Designing a minibinder for an ArsR family regulator

The target is an ArsR family transcriptional regulator from Microbacterium.

Target sequence: MSSLPKSKPQIGGALDRGVAEDLARTLRAVADPTRLQILSIILGSLDERATVSQLADALGLRQPTVTHHVRILLDDGFITRQQDGKLGWLSVDPARRGAIEDFLQ

Starting binder sequence: SEEEVAEALREYRRLLEALASMLRSGALPPSMVEIVLIATEGELERFREAARRAGELNEENEREIERLLREIERIMEEAERRRKARR

Here is the predicted structure of the unmutated complex.
């Protein structure tokens, strides 16, 4: 009688713990509720752009709080700023728009 | 220290390898991979600048950072292709 090993239940290999922690940290940073709301508002706004003042009004937040989040989004490359007249307009980076729109679905 | 920088870069490399693997296997949606990579690229660039200001970058670490940035671009392009291909 054969003594061949019995097949084991198929279980996928675990993601490395350190990688899982890094991924989770990055996802939590990206999935910040306020920053997701900012991206959503911009994409849903006329000409897909908004000012810090408009974002603050829409979110019911003070401008310094919105500026903090906007700085992070600018530094990470999710949005861009362009001066048009007296106003600094924030738009989603065109190269990243599709990914961001799909992620928010 | 230069060794602490090297260790951080190894962590970035492991993350990128896992993201590429999960993209290929379908374990993560392409748009999620792209979003994580956008944030990772920004973080890595800021990390480079901070390490450079502290005098903690050697030539090997500078080259590894450039390789990591190129790898991020490569994975993002693949993720974009998969996202656009539609299910």
């Amino acid at each position: 009688m054969s003594s061949l090993p019995k097949s084991k239940p198929q279980i996928g290999g675990a993601l490395d713990r350190g990688v899982a922690e890094d991924l989770a940290r990055t996802l939590r940073a990206v999935a910040d509720p306020t920053r997701l709301q900012i991206l959503s508002i911009i994409l849903g706004s006329l000409d897909e752009r908004a000012t810090v003042s408009q974002l603050a009004d829409a979110l019911g937040l003070r401008q310094p709080t919105v500026t903090h989040h906007v700085r992070i989004l600018l530094d990470d490359g999710f949005i861009t700023r362009q001066q048009d007249g007296k106003l600094g307009w924030l738009s989603v980076d065109p190269a990243r728009r599709g990914a961001i729109e799909d992620f928010l679905q | 220290s230069e060794e602490e920088v090297a260790e951080a870069l190894r962590e970035y490399r492991r993350l990128l390898e896992a993201l590429a693997s999960m993209l290929r296997s379908g374990a993560l949606p392409p748009s999620m991979v792209e979003i994580v990579l956008i944030a990772t690229e920004g973080e890595l660039e800021r990390f480079r600048e901070a390490a450079r200001r502290a005098g903690e970058l050697n030539e090997e670490n500078e080259r590894e950072i450039e390789r990591l940035l190129r790898e991020i671009e490569r994975i993002m392009e693949e993720a974009e292709r998969r996202r656009k291909a539609r299910r």

Every structure and every effect on binding described here comes from computation, with no experiment behind it.

The starting binder serves as the template, the design to beat. Its I35 rests against the target's V30, F78, I100 and F103, and its A39 against F78. Would you keep a variant with I35→V and A39→V? It makes little difference: predicted binding holds, and the template stays. V35 loses the target's I100 while V39 reaches T26, so the edits may offset each other.

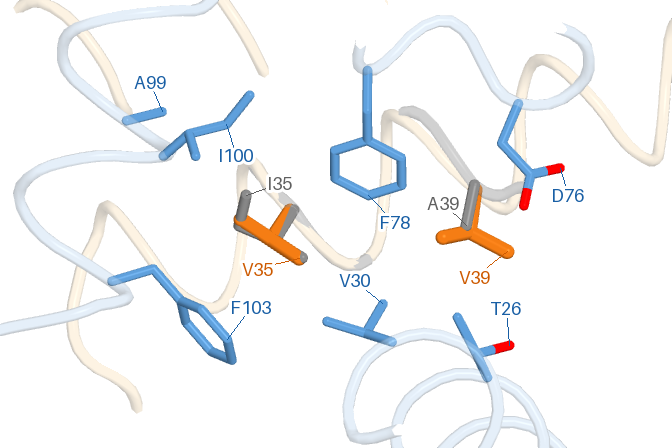
I35→V and A39→V near the target's T26, V30, F78, I100 and F103, with old side chains gray, new ones orange and target residues blue. Each close-up shows one of several predicted models, with close polar atoms joined by dashes; the text follows the consensus of the predictions, so the two can differ.

The binder's E34 lies against the target's A99, V36 covers L23, T26 and L27, and E43 has no stable partner. Where does a variant with E34→A, V36→A and E43→Q stand? Behind the template in predicted binding. It has no reliable pose to inspect, though shrinking V36 could leave a gap over the target's leucines.

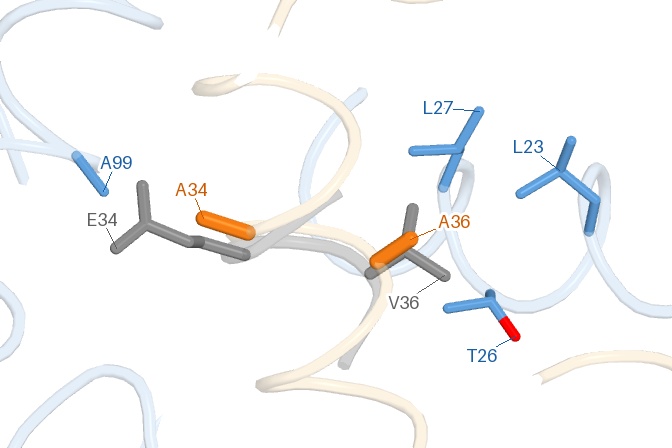
V36→A and E34→A beside the target's L23, T26, L27 and A99.

The binder's E11 sits near the target's likewise negative D22, I35 fills its hydrophobic patch, and R74 and A79 make no lasting contact. Are E11→R, I35→V, R74→E and A79→G together likely to gain or lose affinity? They are predicted to gain, and the variant becomes the template. R11 forms a salt bridge with the target's D22, despite the positive R25 nearby. V35 again gives up I100, and E74 and G79 stay off the target. Turning repulsion into attraction is a plausible cause, though no trial isolates it.

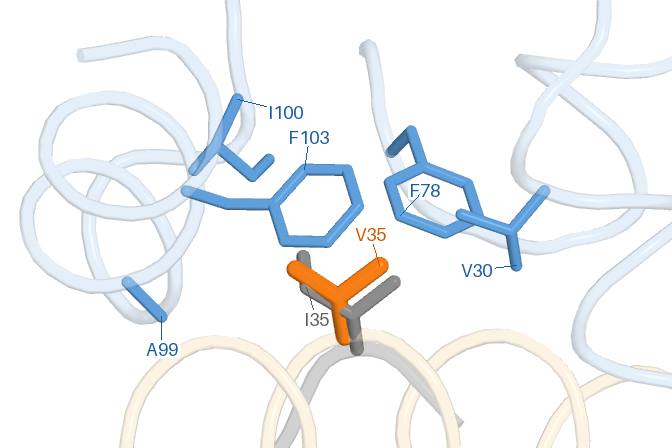
I35→V among the target's V30, F78, A99, I100 and F103.

In this template, E34 meets the target's A99, V35 meets V30, F78 and F103, and I38 meets F78, R96 and I100. Would you keep E34→V, V35→I and I38→V? Drop them; predicted binding suffers. V34 retains the target's A99 and I35 adds A99 and I100, but V38 trades I100 for G77, and the binder's S31 leaves the target's D102. The longer side chain may be more useful at binder position 38 than at 35.

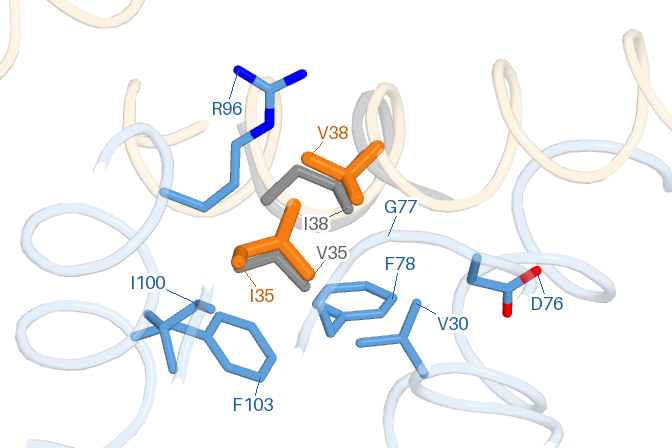
V35→I and I38→V with the target's V30, G77, F78, R96, I100 and F103.

The binder's A18 grazes the target's L15 and V19, while R46 hydrogen-bonds to the backbone of D75 and forms a salt bridge with D76. Where do A18→L and R46→K leave the design? Far behind the template in predicted binding, with no dependable pose. Leucine may crowd a tight space, or lysine may fail to replace arginine's broad, hydrogen-bonding tip.

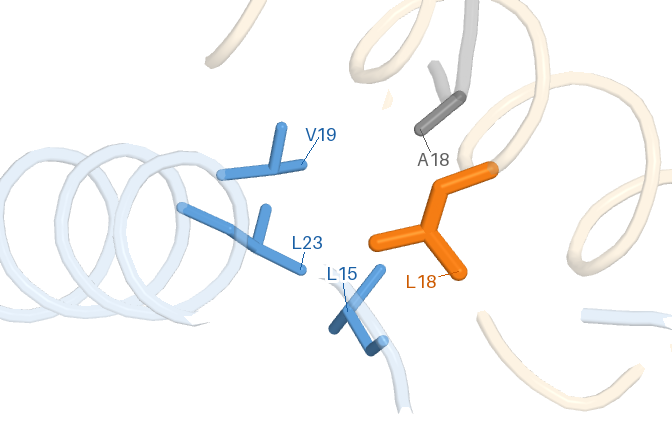
A18→L beside the target's L15, V19 and L23.

The binder's M22 only brushes the target's L23, and I38 lies on F78, R96 and I100. Should affinity rise or fall with M22→I and I38→V? It is predicted to fall sharply. I22 still brushes the target's L23, and V38 again misses I100. That repeated loss suggests valine is too short here, but the contacts hardly explain so large a drop.

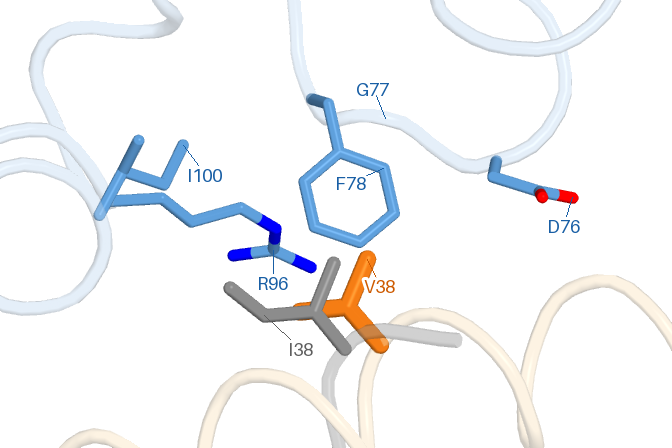
I38→V near the target's F78, R96 and I100.

The binder's A39 touches the target's F78, G42 skims D75 and D76, and I65 has no regular contact. Would you keep A39→V, G42→A and I65→V? Keep them; predicted binding improves, making this the template. V39 spans the target's T26, D76 and F78, A42 settles against D76, and V65 stays clear. Slightly larger side chains probably fill spare room, and alanine favors a helix more than glycine does. A39→V brought no gain when paired with I35→V earlier, so it cannot simply take the credit.

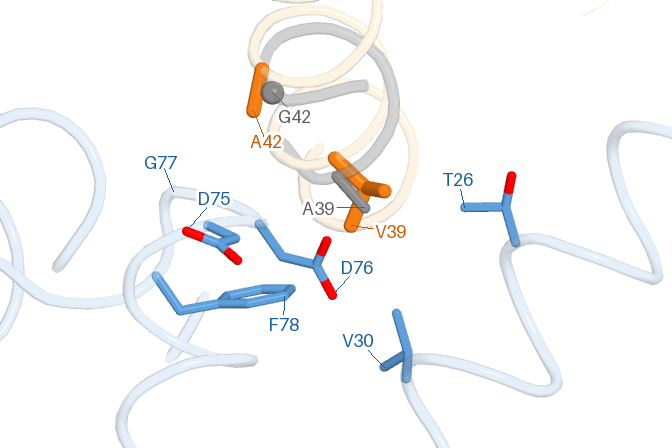
A39→V and G42→A facing the target's T26, D75, D76 and F78.

The binder's M22 and its loop residue L28 both make only glancing contact with the target's L23. How does a variant with M22→L and L28→M compare? It comes out ahead in predicted binding and is the new template. L22 remains marginal, but M28 now packs against the target's L23, perhaps because methionine's flexible chain reaches farther from the loop.

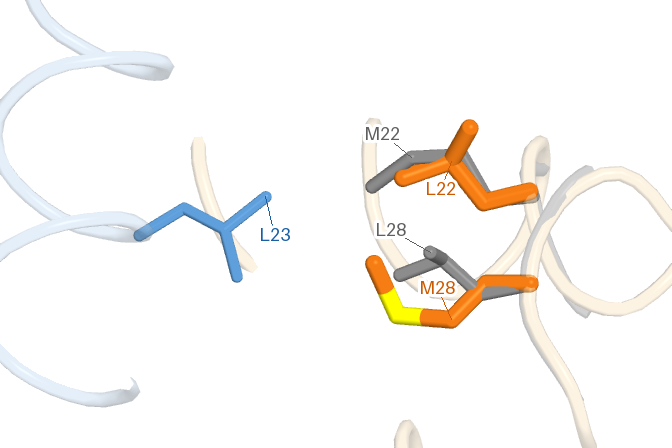
L28→M and M22→L around the target's L23.

The binder's M32 rests on the target's L27 and F103, and E43 and E73 now form salt bridges with R25 and R96, respectively. Are M32→F, E43→Y and E73→Q likely to gain or lose affinity? The prediction is a loss, so the template stands. F32 touches only the target's F103, Y43 grazes T26, A29 and D76, and Q73 disengages. Both lost charge pairs and poorer packing could contribute.

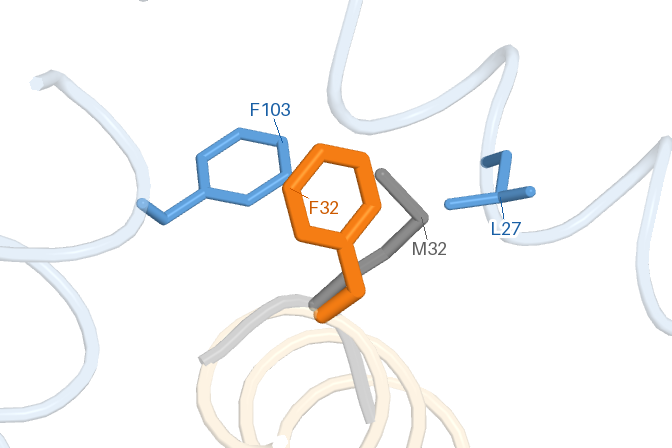
M32→F beside the target's L27 and F103.

The binder's E41 forms a salt bridge with the target's R96, and R83 lies along G98, A99 and D102. Would you keep E41→Q and R83→K? Drop them; predicted binding suffers badly. Q41 offers the target's R96 only a hydrogen bond. K83 forms a salt bridge with D102 but leaves G98 and A99, and the binder's E80 ends up near the like-charged D102. Even these conservative edits seem to sacrifice useful charge and shape.

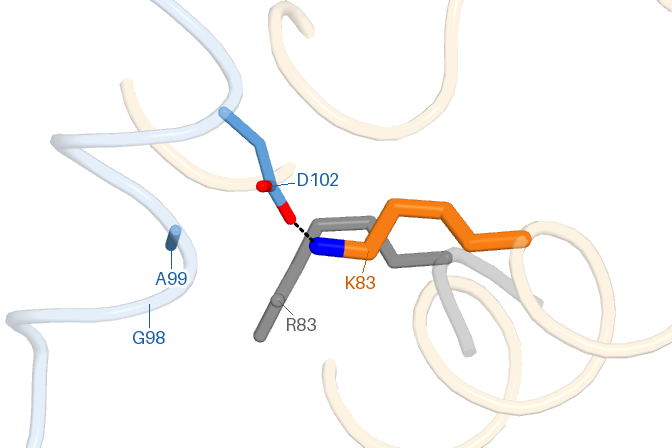
R83→K near the target's G98, A99 and D102.

The binder's R11 by now only grazes the target's D22, and A18 skims L15 and V19. E41 pairs with the target's R96, and R46 holds D75 and D76. Where would you place R11→Y, A18→I, E41→Q and R46→H? Far behind the template in predicted binding. Y11 hydrogen-bonds to the target's D22, and I18 packs against L15 and V19. However, Q41 and H46 keep hydrogen bonds without their salt bridges, and the binder's M28 slips off the target's L23. These losses apparently outweigh the additions.

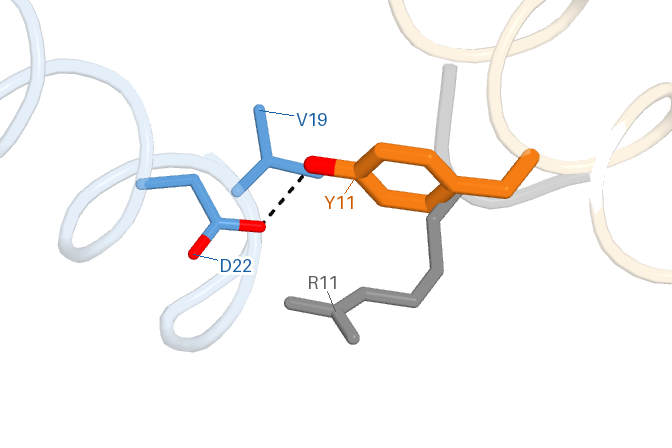
R11→Y with the target's V19 and D22.

The binder's R11, R14 and L22 lightly touch the target, at D22, at D16 and V19, and at L23 respectively, while R46 grips D75 and D76. Should R11→H, R14→L, L22→Y and R46→K raise or lower affinity? A large fall is expected. H11 hydrogen-bonds to the target's D22 and the backbone of G18, while L14 just brushes V19 and Y22 brushes L15. K46 retains the bond to D75 but loses D76 despite its positive charge, hinting that arginine's geometry matters.

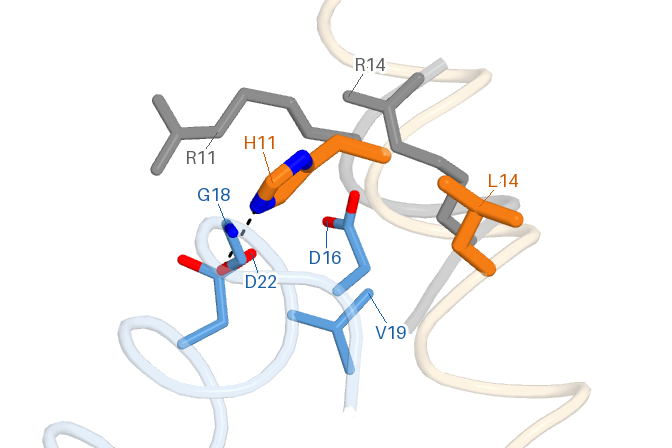
R11→H and R14→L near the target's D16, G18, V19 and D22.

The binder's V36 sits on the target's L23, T26 and L27, R46 engages D75 and D76, and R86 has no settled partner. Would you keep V36→Y, R46→I and R86→Q? Drop them; predicted binding is much weaker, and no trustworthy pose emerges. Tyrosine may be too bulky for valine's place, and isoleucine cannot supply arginine's polar contacts.

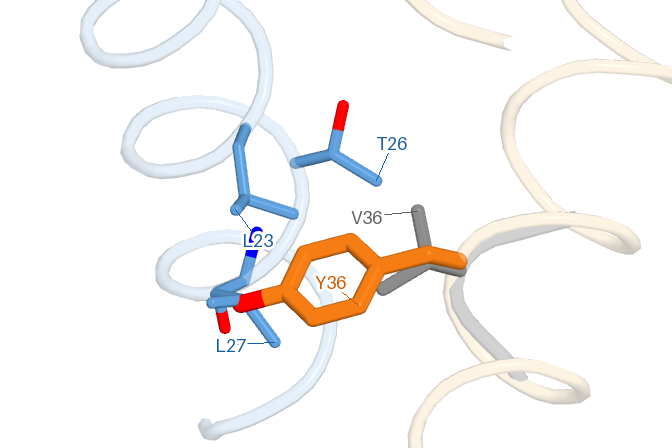
V36→Y, laid onto the template's pose, with the target's L23, T26 and L27.

The binder's R11 is in faint contact with the target's D22, and S31 nestles against D102 and F103. Where does a variant with R11→M and S31→D stand? Far behind in predicted binding, again without a credible pose. Aspartate would put a negative charge beside the target's D102, and methionine removes a positive one near D22; either might hurt.

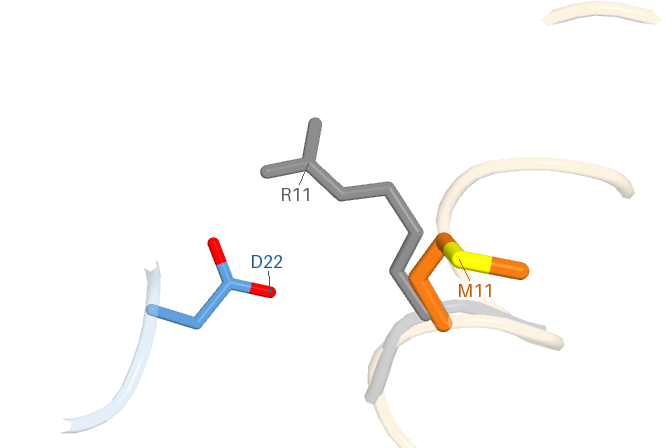
R11→M, laid onto the template's pose, beside the target's D22.

The binder's R11 skims the target's D22, E41 and E43 pair with R96 and R25, and R83 covers G98, A99 and D102. Are R11→K, E41→S, E43→N and R83→F likely to gain or lose affinity? They are predicted to lose heavily. K11 and N43 have no stable contacts, S41 keeps only a hydrogen bond to the target's R96, and F83 touches only D102. The binder's M32 also leaves the target's F103, and its E34 nears the like-charged D102. Weaker charge matching is probably part of the cause.

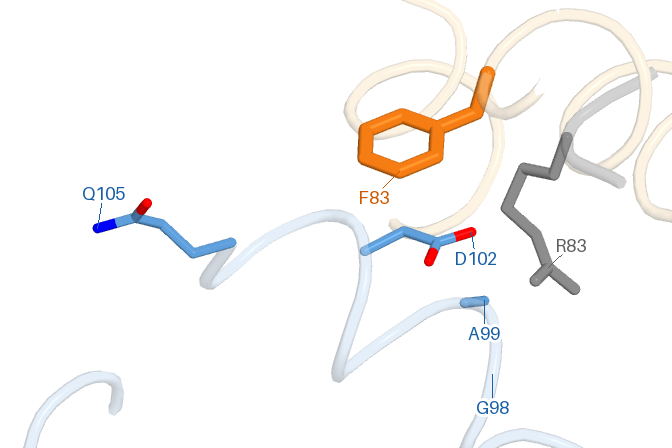
R83→F near the target's G98, A99, D102 and Q105.

The binder's M28 lies against the target's L23, and R83 against G98, A99 and D102. Would you keep M28→W and R83→S? Drop them; predicted binding falls steeply. W28 reaches the target's L23 and L27, while the binder's L19 gains contact with L23 and its V36 loses it. S83 scarcely reaches the target's D102. Tryptophan may disturb the packing, and serine looks too short to stand in for arginine.

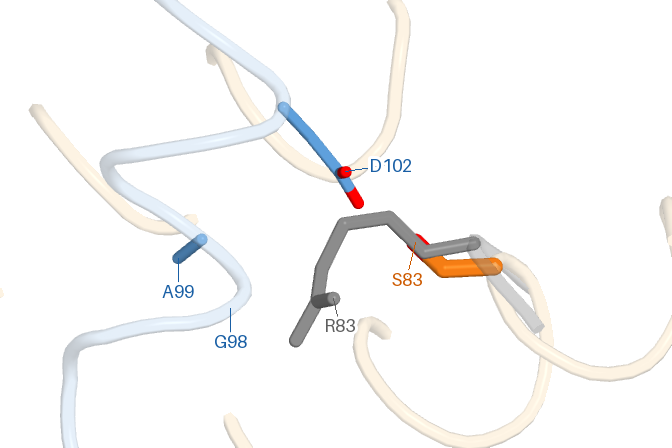
R83→S with the target's G98, A99 and D102.

Neither the binder's P30, in the second helix, nor its loop residue N58 has a lasting contact with the target. Where do P30→R and N58→S put the design? Ahead of the template in predicted binding, so both are carried forward. R30 and S58 also stay off the target, so contacts do not explain the gain; an effect on the binder's own shape is possible.

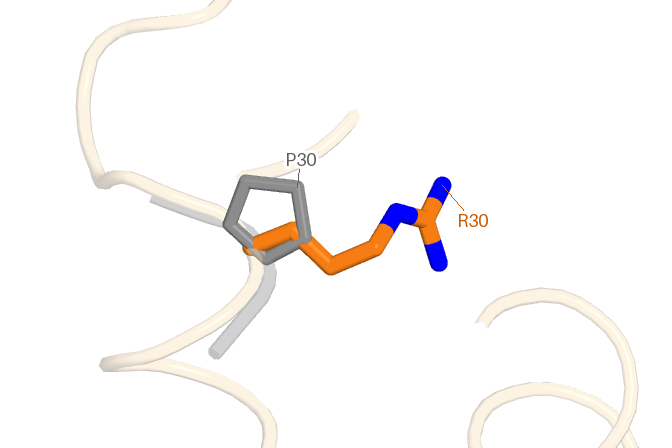
P30→R, with no target residue close enough to be drawn.

This variant is the best overall, with a confidently modelled interface and far better predicted binding than the starting design.

Final binder sequence: SEEEVAEALRRYRRLLEALASLLRSGAMPRSMVEVVLIVTEAELERFREAARRAGELSEENEREVERLLREIEEIMEEGERRRKARR

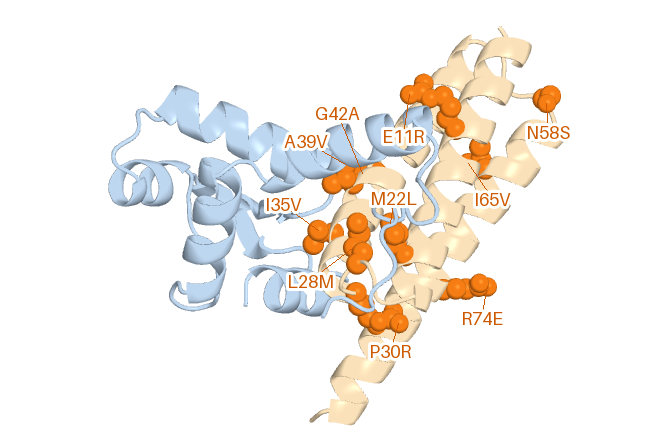
The final complex, with the target pale blue, the binder pale orange and side chains that differ from the start as orange spheres.

What does this target want from a binder? The predictions favor closely fitted, moderately sized side chains over the target's L23, T26, L27, V30, F78, I100 and F103. The binder's second helix supplies most of them through M32, V35, V36, I38 and V39, helped by L15 and M28 on the target's L23. Small residues suit binder positions 31 and 42, against the target's D102 and D76.

Around that core, the predictions favor complementary charges. The binder's R11 faces the target's D22, R46 holds D75 and D76, and R83 lies along G98 and A99 while joining R86 in pairing with D102. The binder's E41 and E73 meet the target's R96, and E43 meets R25.

The predictions argue against aromatic rings at binder positions 22, 28, 32 and 36, shortening V36 or I38, enlarging A18, adding an acid at 31, neutralizing those glutamates, or replacing R46 or R83, even with lysine. Because every trial combines edits, these preferences are inferences from patterns across variants.